# Design review: an antibody Fv against an Autolykiviridae head-closure protein

Target, the head-closure protein or possibly one domain of it: MTKQAKTFPTFKRIAAVSLPLLSLDYGKDGAAKSHFIKIEKAFVDHVSAKEDAKPDMMKSTVTELESGEQFDIYLHKGLAAKFEAGKAYEVVTRKVQGKRFPEHTIYEIEVA

Starting Fv: VH: EVTLKESGPALVKPTQTLTLTCTFSGFSLSTDEVSIGWIRQPPGKALEWLANIYWNDIKKYNPSLKNRLTISKDTSKNQVVLTMTNMDPVDTATYYCARSPNSFFDVWGQGTMVTVSS VL: DIQMTQSPSSLSASVGDRVTITCLASEDIEGLLAWYQQKPGKAPKLLIYAASYLQSGVPSRFSGSGSGTDYTLTISSLQPEDFATYYCQQYLDRPYTFGGGTKVEIK

A model of the two together, with the target as the first chain:
Amino acid sequence: MTKQAKTFPTFKRIAAVSLPLLSLDYGKDGAAKSHFIKIEKAFVDHVSAKEDAKPDMMKSTVTELESGEQFDIYLHKGLAAKFEAGKAYEVVTRKVQGKRFPEHTIYEIEVA
Amino acid sequence: EVTLKESGPALVKPTQTLTLTCTFSGFSLSTDEVSIGWIRQPPGKALEWLANIYWNDIKKYNPSLKNRLTISKDTSKNQVVLTMTNMDPVDTATYYCARSPNSFFDVWGQGTMVTVSS
Amino acid sequence: DIQMTQSPSSLSASVGDRVTITCLASEDIEGLLAWYQQKPGKAPKLLIYAASYLQSGVPSRFSGSGSGTDYTLTISSLQPEDFATYYCQQYLDRPYTFGGGTKVEIK
């Protein structure tokens, strides 16, 4: 099975934030790694019952566009606010010196 | 159409317990996986968040008021109930319920004015 | 608790004016800021969420911007129906907190 060819005919940089995003990680030695995902449904709250549990997370289902696999994504609600259901994104994840969480740079993309 | 409406007493005496009901329509907490929040506004003053209740029955309270607040839901009646104990004249405010998709409030009820006096 | 400071507390403006309202958070709120409009005797109405996203049905003359601690609501050409009080709200962390409001009045 060959990789799906991707085009990026329109790029809109949405954000670069260092917030928790479970399921997407950086590359070897902290290098930037691109993740191409489609948001399948609106994010819903994933809030802990524990009184002082933080940070609040949100959950959706994504399709990883290169593999076609679907999985649940859990991320900080500040990141969730950057995504819209039904749209596709490139998320570039990298390690940043001195930061607790990886930095995620988010671009809206079109799938050809 | 999404609507919310608050109901409860307009006048409460100091030390009494306030019970407010939010009746909503046009959405489902469980299907839409959203929360309902309560916010109050003293006359001429800023808004204060009180509590949220989530579709999966998780509850979050303003820490400054948590010992006085209880929030519950009855999904069969499309209702959320807020109870606030030991009312005081400083609690005089308009009380709103609102739908909360992500801790901001996208649709509000009309509000109900509650006056606390002897 | 994250404190939200709005400025100015009030302003007078004419129809057609460009109006700018600012909101300062006591700590970085990561763009998790909403703006509300409230008219006398009415409930607040959501205008903007996530600092810059316009709520459905809100006129395009409203826009939001900012990051970190500094946020701005702009009305590009004030209309008669825009005379109201405006509130910001952070929703990064509980307790969710609102600004003190900015009253926009007719000059």

The site consists mainly of target loop residues between Lys41 and Asp56, with Met58 on a strand and a helical patch from Lys77 to Lys82. Initially, the heavy chain lies against Val44 to Glu51 and Met58, the light chain meets Lys54 and Asp56, and both reach Lys77.

Binder residues carry H: or L: for the heavy or light chain, and target residues have no prefix. Numbering is sequential along each chain. All structures and outcomes here are computed predictions, untested by experiment.

## 1. Arginine at H:60, phenylalanine at L:32

Relative to the start, arginine in place of H:Lys60 and phenylalanine in place of L:Leu32 greatly weaken the predicted association. The lysine, in CDR-H2, hydrogen-bonds to the backbone of Ser48 and Lys50, while the leucine, in CDR-L1, rests against Lys77 and Gly78. The variant cannot be placed reliably on the target, and this pairing alone does not separate the two effects.

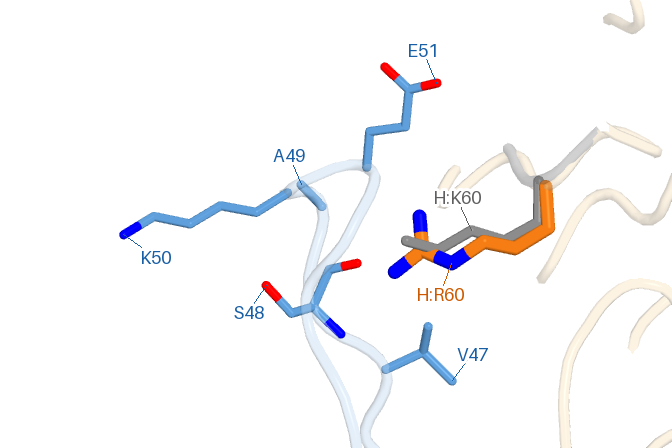
Arginine in place of H:Lys60, overlaid on the earlier pose near Val47 to Glu51, with the old side chain gray, the new one orange and the target blue. Each close-up shows one of several predicted models, with close polar atoms joined by dashes; a bond that most other predictions lack is treated as absent in the text.

## 2. Arginine at H:60

When arginine in place of H:Lys60 is modeled alone, the complex is strongly destabilized. No dependable binding geometry emerges. Since arginine keeps the positive charge, the backbone of Ser48 and Lys50 probably also calls for the reach and compact tip of lysine.

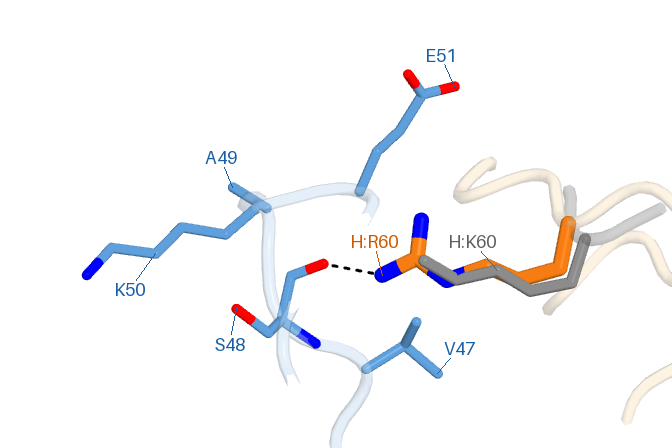
Arginine in place of H:Lys60, beside target residues Val47 to Glu51.

## 3. Methionine at H:33, histidine at H:102

The variant with methionine in place of H:Glu33 and histidine in place of H:Asn102 shows reduced predicted binding. The glutamate in CDR-H1 touches Val44, and the asparagine in CDR-H3 touches Met58. Where their replacements sit is uncertain, and neither can be blamed individually.

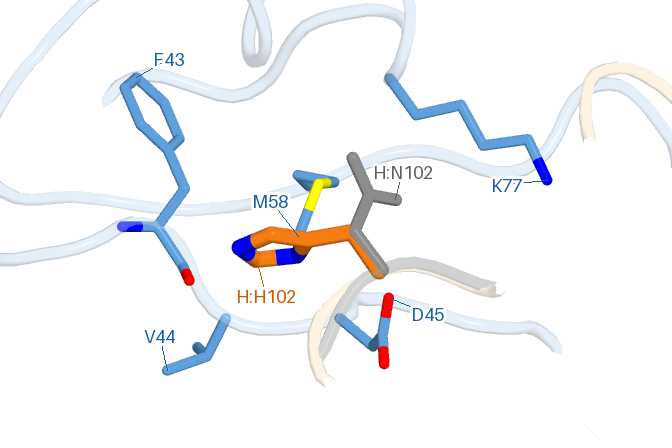
Histidine in place of H:Asn102, overlaid on the earlier pose near Phe43, Val44 and Met58.

## 4. Phenylalanine at H:102

With phenylalanine in place of H:Asn102, predicted affinity stands below that of the start. An aromatic ring might seem a natural partner for Met58, but no reliable arrangement is found. This position may prefer something smaller or more polar. The start remains the best design so far.

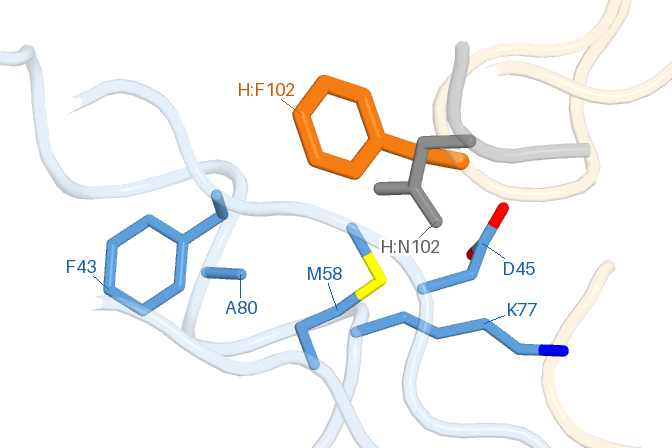
Phenylalanine in place of H:Asn102, with Phe43, Asp45, Met58 and Lys77.

## 5. Tyrosine at L:93

Relative to the start, tyrosine in place of L:Asp93 strengthens the predicted association. This CDR-L3 position gives up a salt bridge to Lys54 and instead lies along Ala53, Lys54 and Pro55. Neighboring L:Leu92 gains contact with Pro55, while H:Tyr54 loses its contact with Asp45 and L:Leu32 with Gly78. Covering this loop with a ring appears to be worth more than the charge pair. The tyrosine is carried forward.

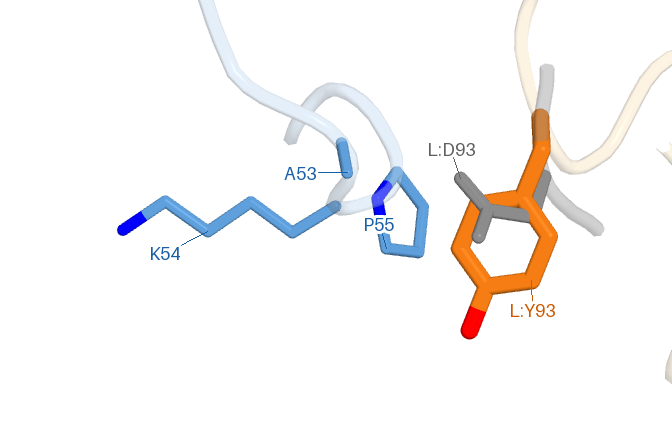
Tyrosine in place of L:Asp93, with Ala53, Lys54 and Pro55.

## 6. Valine at L:92

Modeling valine in place of L:Leu92 severely destabilizes the complex compared with design 5. Leucine leans on Pro55, which the shorter, beta-branched valine may fail to reach. The variant's placement is too uncertain to confirm this.

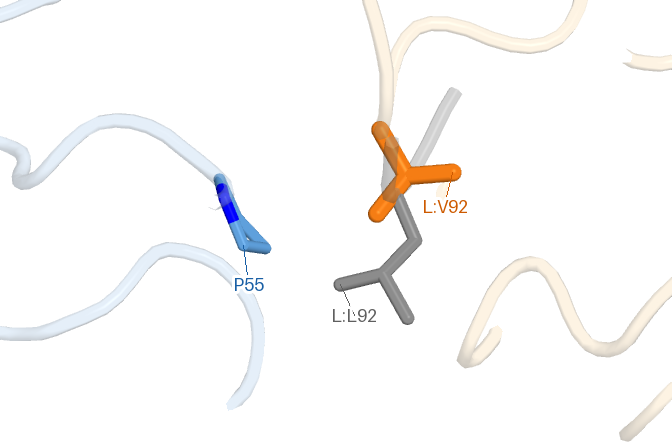
Valine in place of L:Leu92, beside Pro55.

## 7. Phenylalanine at L:93

The variant with phenylalanine in place of L:Tyr93 shows sharply reduced predicted binding. Only a hydroxyl is removed, yet the Fv no longer settles convincingly on the target. The tyrosine's contacts with Ala53 to Pro55 include no hydrogen bond, so they do not explain the size of the loss.

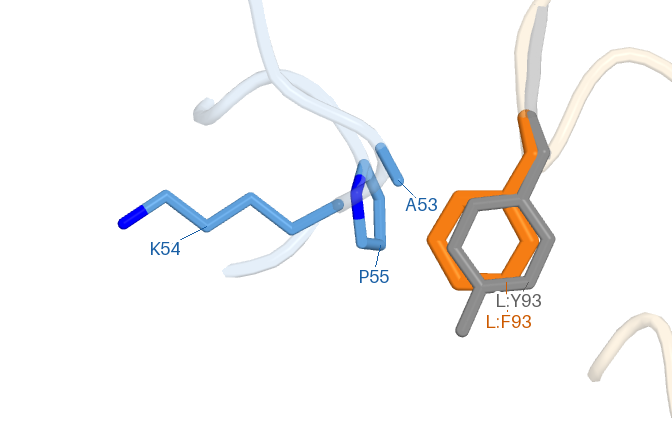
Phenylalanine in place of L:Tyr93, overlaid on the earlier pose beside Ala53 to Pro55.

## 8. Glycine at H:55

With glycine in place of H:Trp55, expected affinity is about level with that of design 5. Neither residue makes a lasting target contact from this CDR-H2 position, which probably explains why losing so large a ring matters little. The change is not kept.

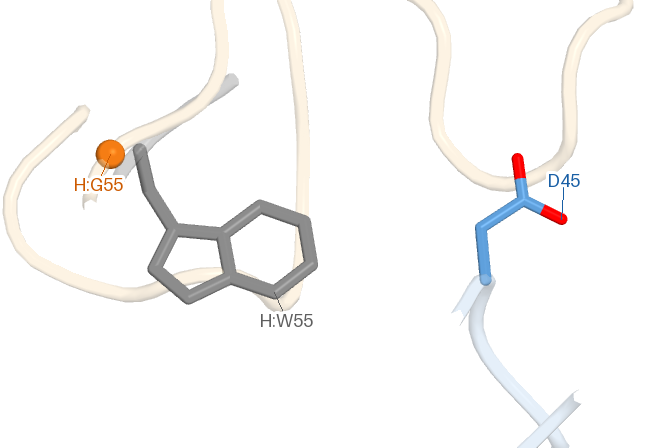
Glycine in place of H:Trp55, shown with Asp45.

## 9. Tyrosine at H:60

Relative to design 5, tyrosine in place of H:Lys60 greatly weakens the computed association. Here the lysine lies against Val47 as well as bonding to the Ser48 and Lys50 backbone. The variant has no trustworthy placement, but a rigid, neutral ring seems a poor substitute for a flexible, charged donor.

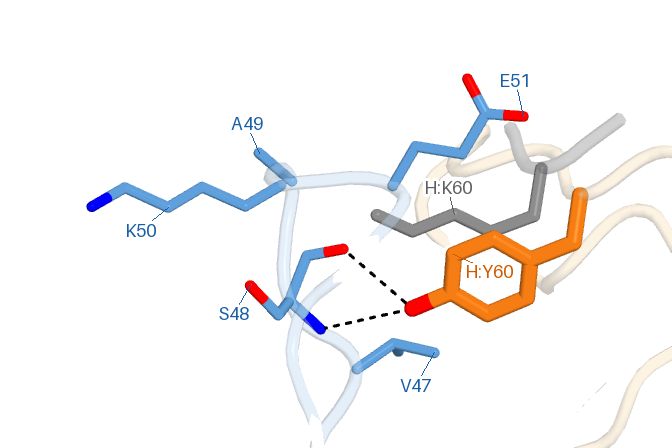
Tyrosine in place of H:Lys60, beside Val47 to Glu51.

## 10. Arginine at L:53

When arginine in place of L:Tyr53 is modeled, the complex is stabilized. The tyrosine, in CDR-L2, only grazes Ala81, Lys82 and Glu84. Arginine hydrogen-bonds to the backbone of Ala81, Lys82 and Phe83 and rests against Glu84. Carbonyls left exposed at the end of a helix are good partners for a guanidinium group, a likely source of the gain. This becomes the best design so far.

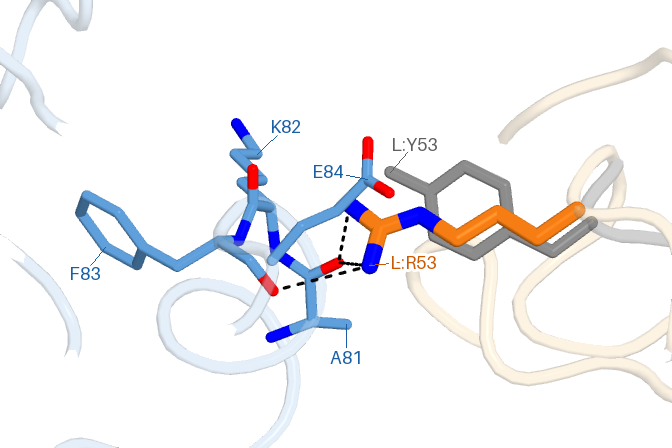
Arginine in place of L:Tyr53, with Ala81 to Glu84.

## 11. Valine at H:60, asparagine at L:94

The variant with valine in place of H:Lys60 and asparagine in place of L:Arg94 shows far poorer predicted binding than design 10. Its geometry is unresolved, but valine's side chain cannot donate the lysine's hydrogen bonds, and asparagine cannot keep the arginine's salt bridge to Asp56. Their separate costs are unknown.

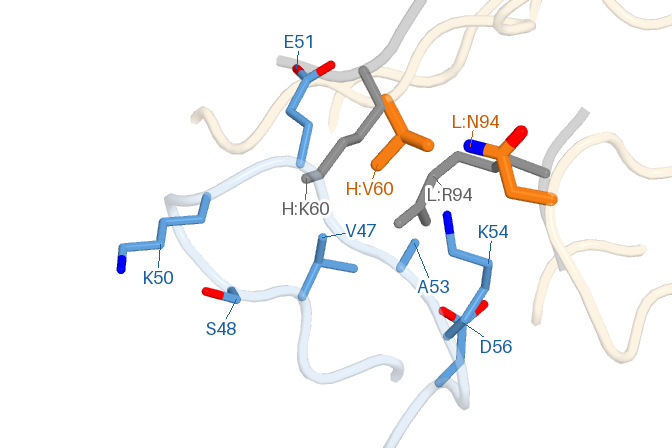
Valine in place of H:Lys60 and asparagine in place of L:Arg94, with Ser48, Lys50 and Asp56.

## 12. Glutamine at H:58 and H:60

With glutamine in place of both H:Ile58 and H:Lys60, predicted affinity falls far below that of design 10. The isoleucine covers Val47, Ser48 and Ala49, next to the lysine's backbone bonds. Glutamine removes nonpolar surface at one position and charge at the other. Either could hurt, and no credible structure distinguishes them.

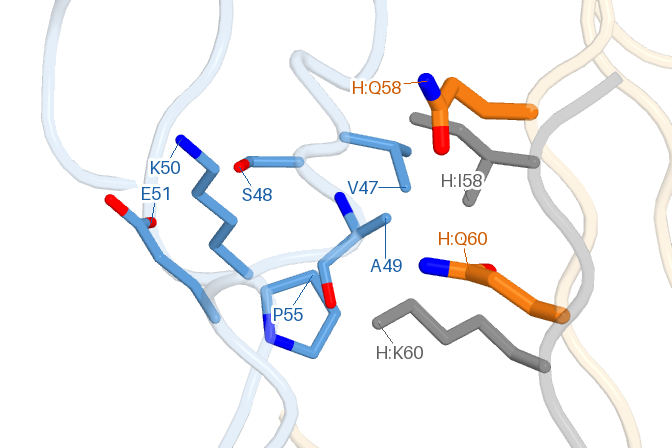
Glutamine in place of H:Ile58 and H:Lys60, with Val47 to Glu51 and Pro55.

## 13. Tyrosine at H:103, tryptophan at L:94

Relative to design 10, tyrosine in place of H:Ser103 and tryptophan in place of L:Arg94 greatly weaken the modeled association. The serine hydrogen-bonds to Asp45 and Lys77, and the arginine pairs with Asp56. Large rings may crowd these polar contacts, though the binding mode is unclear and neither change is tested alone.

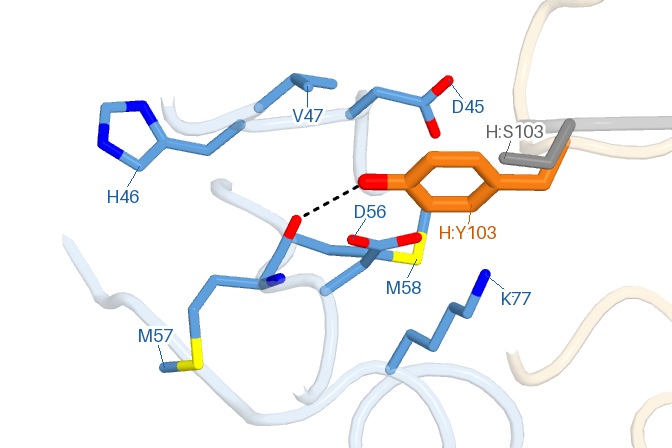
Tyrosine in place of H:Ser103, with Asp45, Asp56, Met58 and Lys77.

## 14. Glycine at H:101, valine at L:32

When glycine in place of H:Pro101 and valine in place of L:Leu32 are modeled together, the complex is stabilized. Proline only brushes Val44 and Asp45, whereas glycine, which has the amide hydrogen that proline lacks, forms a backbone-to-backbone hydrogen bond with Asp45. Valine keeps the contact with Lys77, and L:Leu92 now reaches that lysine too, perhaps because there is more room. Either change could account for the gain, and both are carried forward.

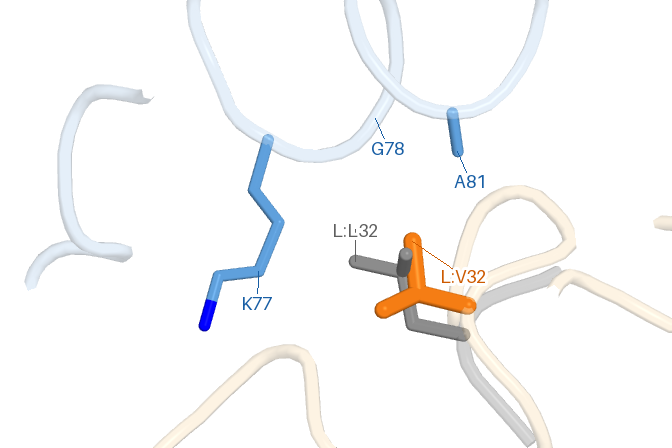
Valine in place of L:Leu32, with Lys77, Gly78 and Ala81.

## 15. Proline at H:60, histidine at H:103

The variant with proline in place of H:Lys60 and histidine in place of H:Ser103 shows much weaker predicted binding than design 14. Neither new residue stays in touch with the target, so the hydrogen bonds from both positions disappear. The H:Gly101 bond to Asp45 goes too, and added packing of L:Arg94 against Asp56 does not compensate.

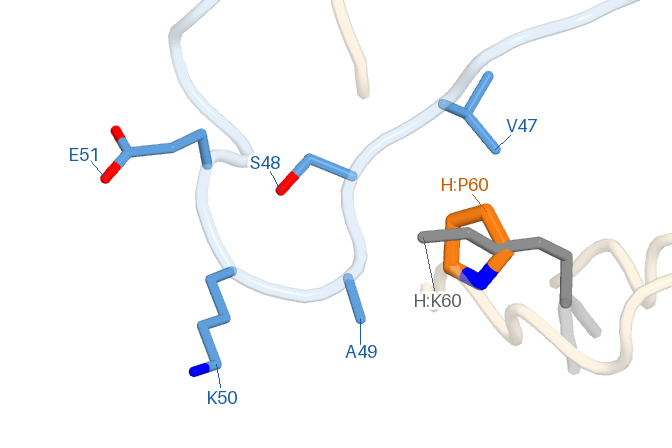
Proline in place of H:Lys60, beside Val47 to Glu51.

## 16. Tyrosine at H:60 in design 14

With tyrosine in place of H:Lys60, computed affinity stands far below that of the best design so far. The ring touches Val47 and Glu51 but makes no bond to the Ser48 or Lys50 backbone. Elsewhere, H:Tyr54 gains a hydrogen bond to Asp45 and L:Leu92 loses Pro55. Packing at H:60 apparently cannot replace the lysine's hydrogen bonds.

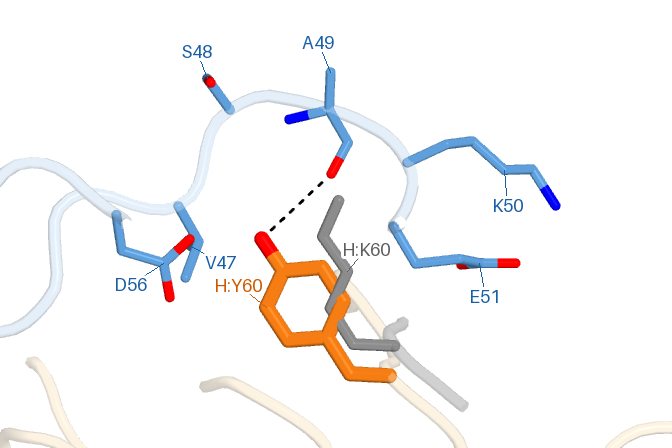
Tyrosine in place of H:Lys60, with Val47 to Glu51 and Asp56.

## 17. Arginine at H:60, leucine at L:32

Relative to design 14, arginine in place of H:Lys60 and leucine in place of L:Val32 weaken the predicted association. Arginine keeps the bond to Ser48 and touches Glu51, but loses Lys50 and Val47, suggesting that it only partly imitates lysine. The restored leucine still meets Lys77, while L:Leu92 no longer does. Both changes may contribute.

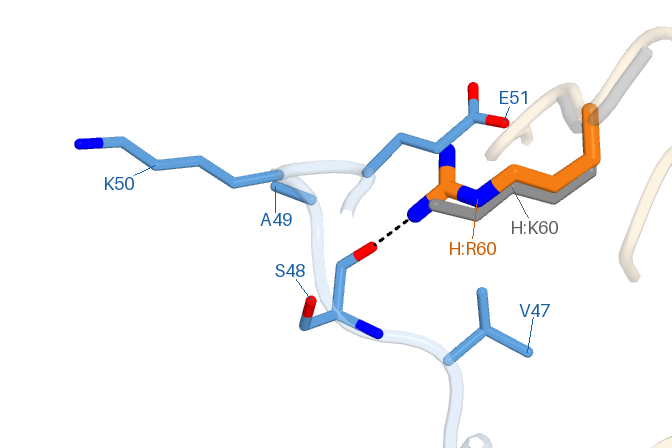
Arginine in place of H:Lys60, with Val47 to Glu51.

## 18. Tyrosine at H:102, aspartate at L:30

Modeling tyrosine in place of H:Asn102 and aspartate in place of L:Glu30 destabilizes the complex compared with design 14. Tyrosine spreads over Ala42, Phe43, Val44 and Met58, but forfeits the hydrogen bond that asparagine now makes to the Phe43 backbone. Aspartate touches Gly78 just as glutamate does. The lost bond is a plausible cause, though the changes are not separated.

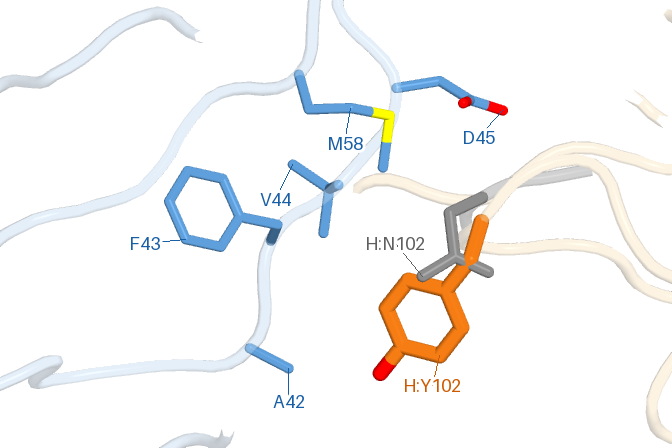
Tyrosine in place of H:Asn102, with Ala42 to Asp45 and Met58.

## The resulting design

Design 14 is the best overall, with predicted binding far better than the start's and an interface modeled with moderate confidence. It differs from the start by H:Gly101, L:Val32, L:Arg53 and L:Tyr93.

Final Fv: VH: EVTLKESGPALVKPTQTLTLTCTFSGFSLSTDEVSIGWIRQPPGKALEWLANIYWNDIKKYNPSLKNRLTISKDTSKNQVVLTMTNMDPVDTATYYCARSGNSFFDVWGQGTMVTVSS VL: DIQMTQSPSSLSASVGDRVTITCLASEDIEGVLAWYQQKPGKAPKLLIYAASRLQSGVPSRFSGSGSGTDYTLTISSLQPEDFATYYCQQYLYRPYTFGGGTKVEIK

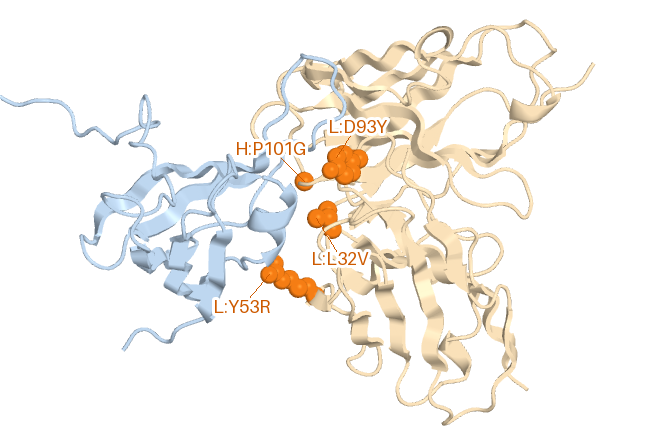
The whole final complex, with the target pale blue, the binder pale orange and the side chains that differ from the start as orange spheres.

## What this target wants from a binder

The predictions favor hydrogen bonds to the target's exposed backbone. The clearest case is lysine at H:60, facing Ser48 and Lys50: every design that replaces it fares worse, even with arginine. At the helix end around Ala81 and Lys82, they favor arginine at L:53. Glycine at H:101, bonding to Asp45, is favored together with valine at L:32, beside Lys77.

Around Pro55, the predictions favor packing by leucine at L:92 and tyrosine at L:93, and even the close substitutes valine and phenylalanine, respectively, are costly. Small polar residues appear to suit H:102 and H:103. Isoleucine at H:58 and the L:Arg94 salt bridge to Asp56 are sensible to keep, although these positions, like H:103, are only changed alongside others. H:55 can lose its ring with little predicted effect.

The changes to avoid, on these predictions, are replacing H:Lys60, putting aromatic bulk at H:102 or H:103, and trimming the side chains that cover Pro55.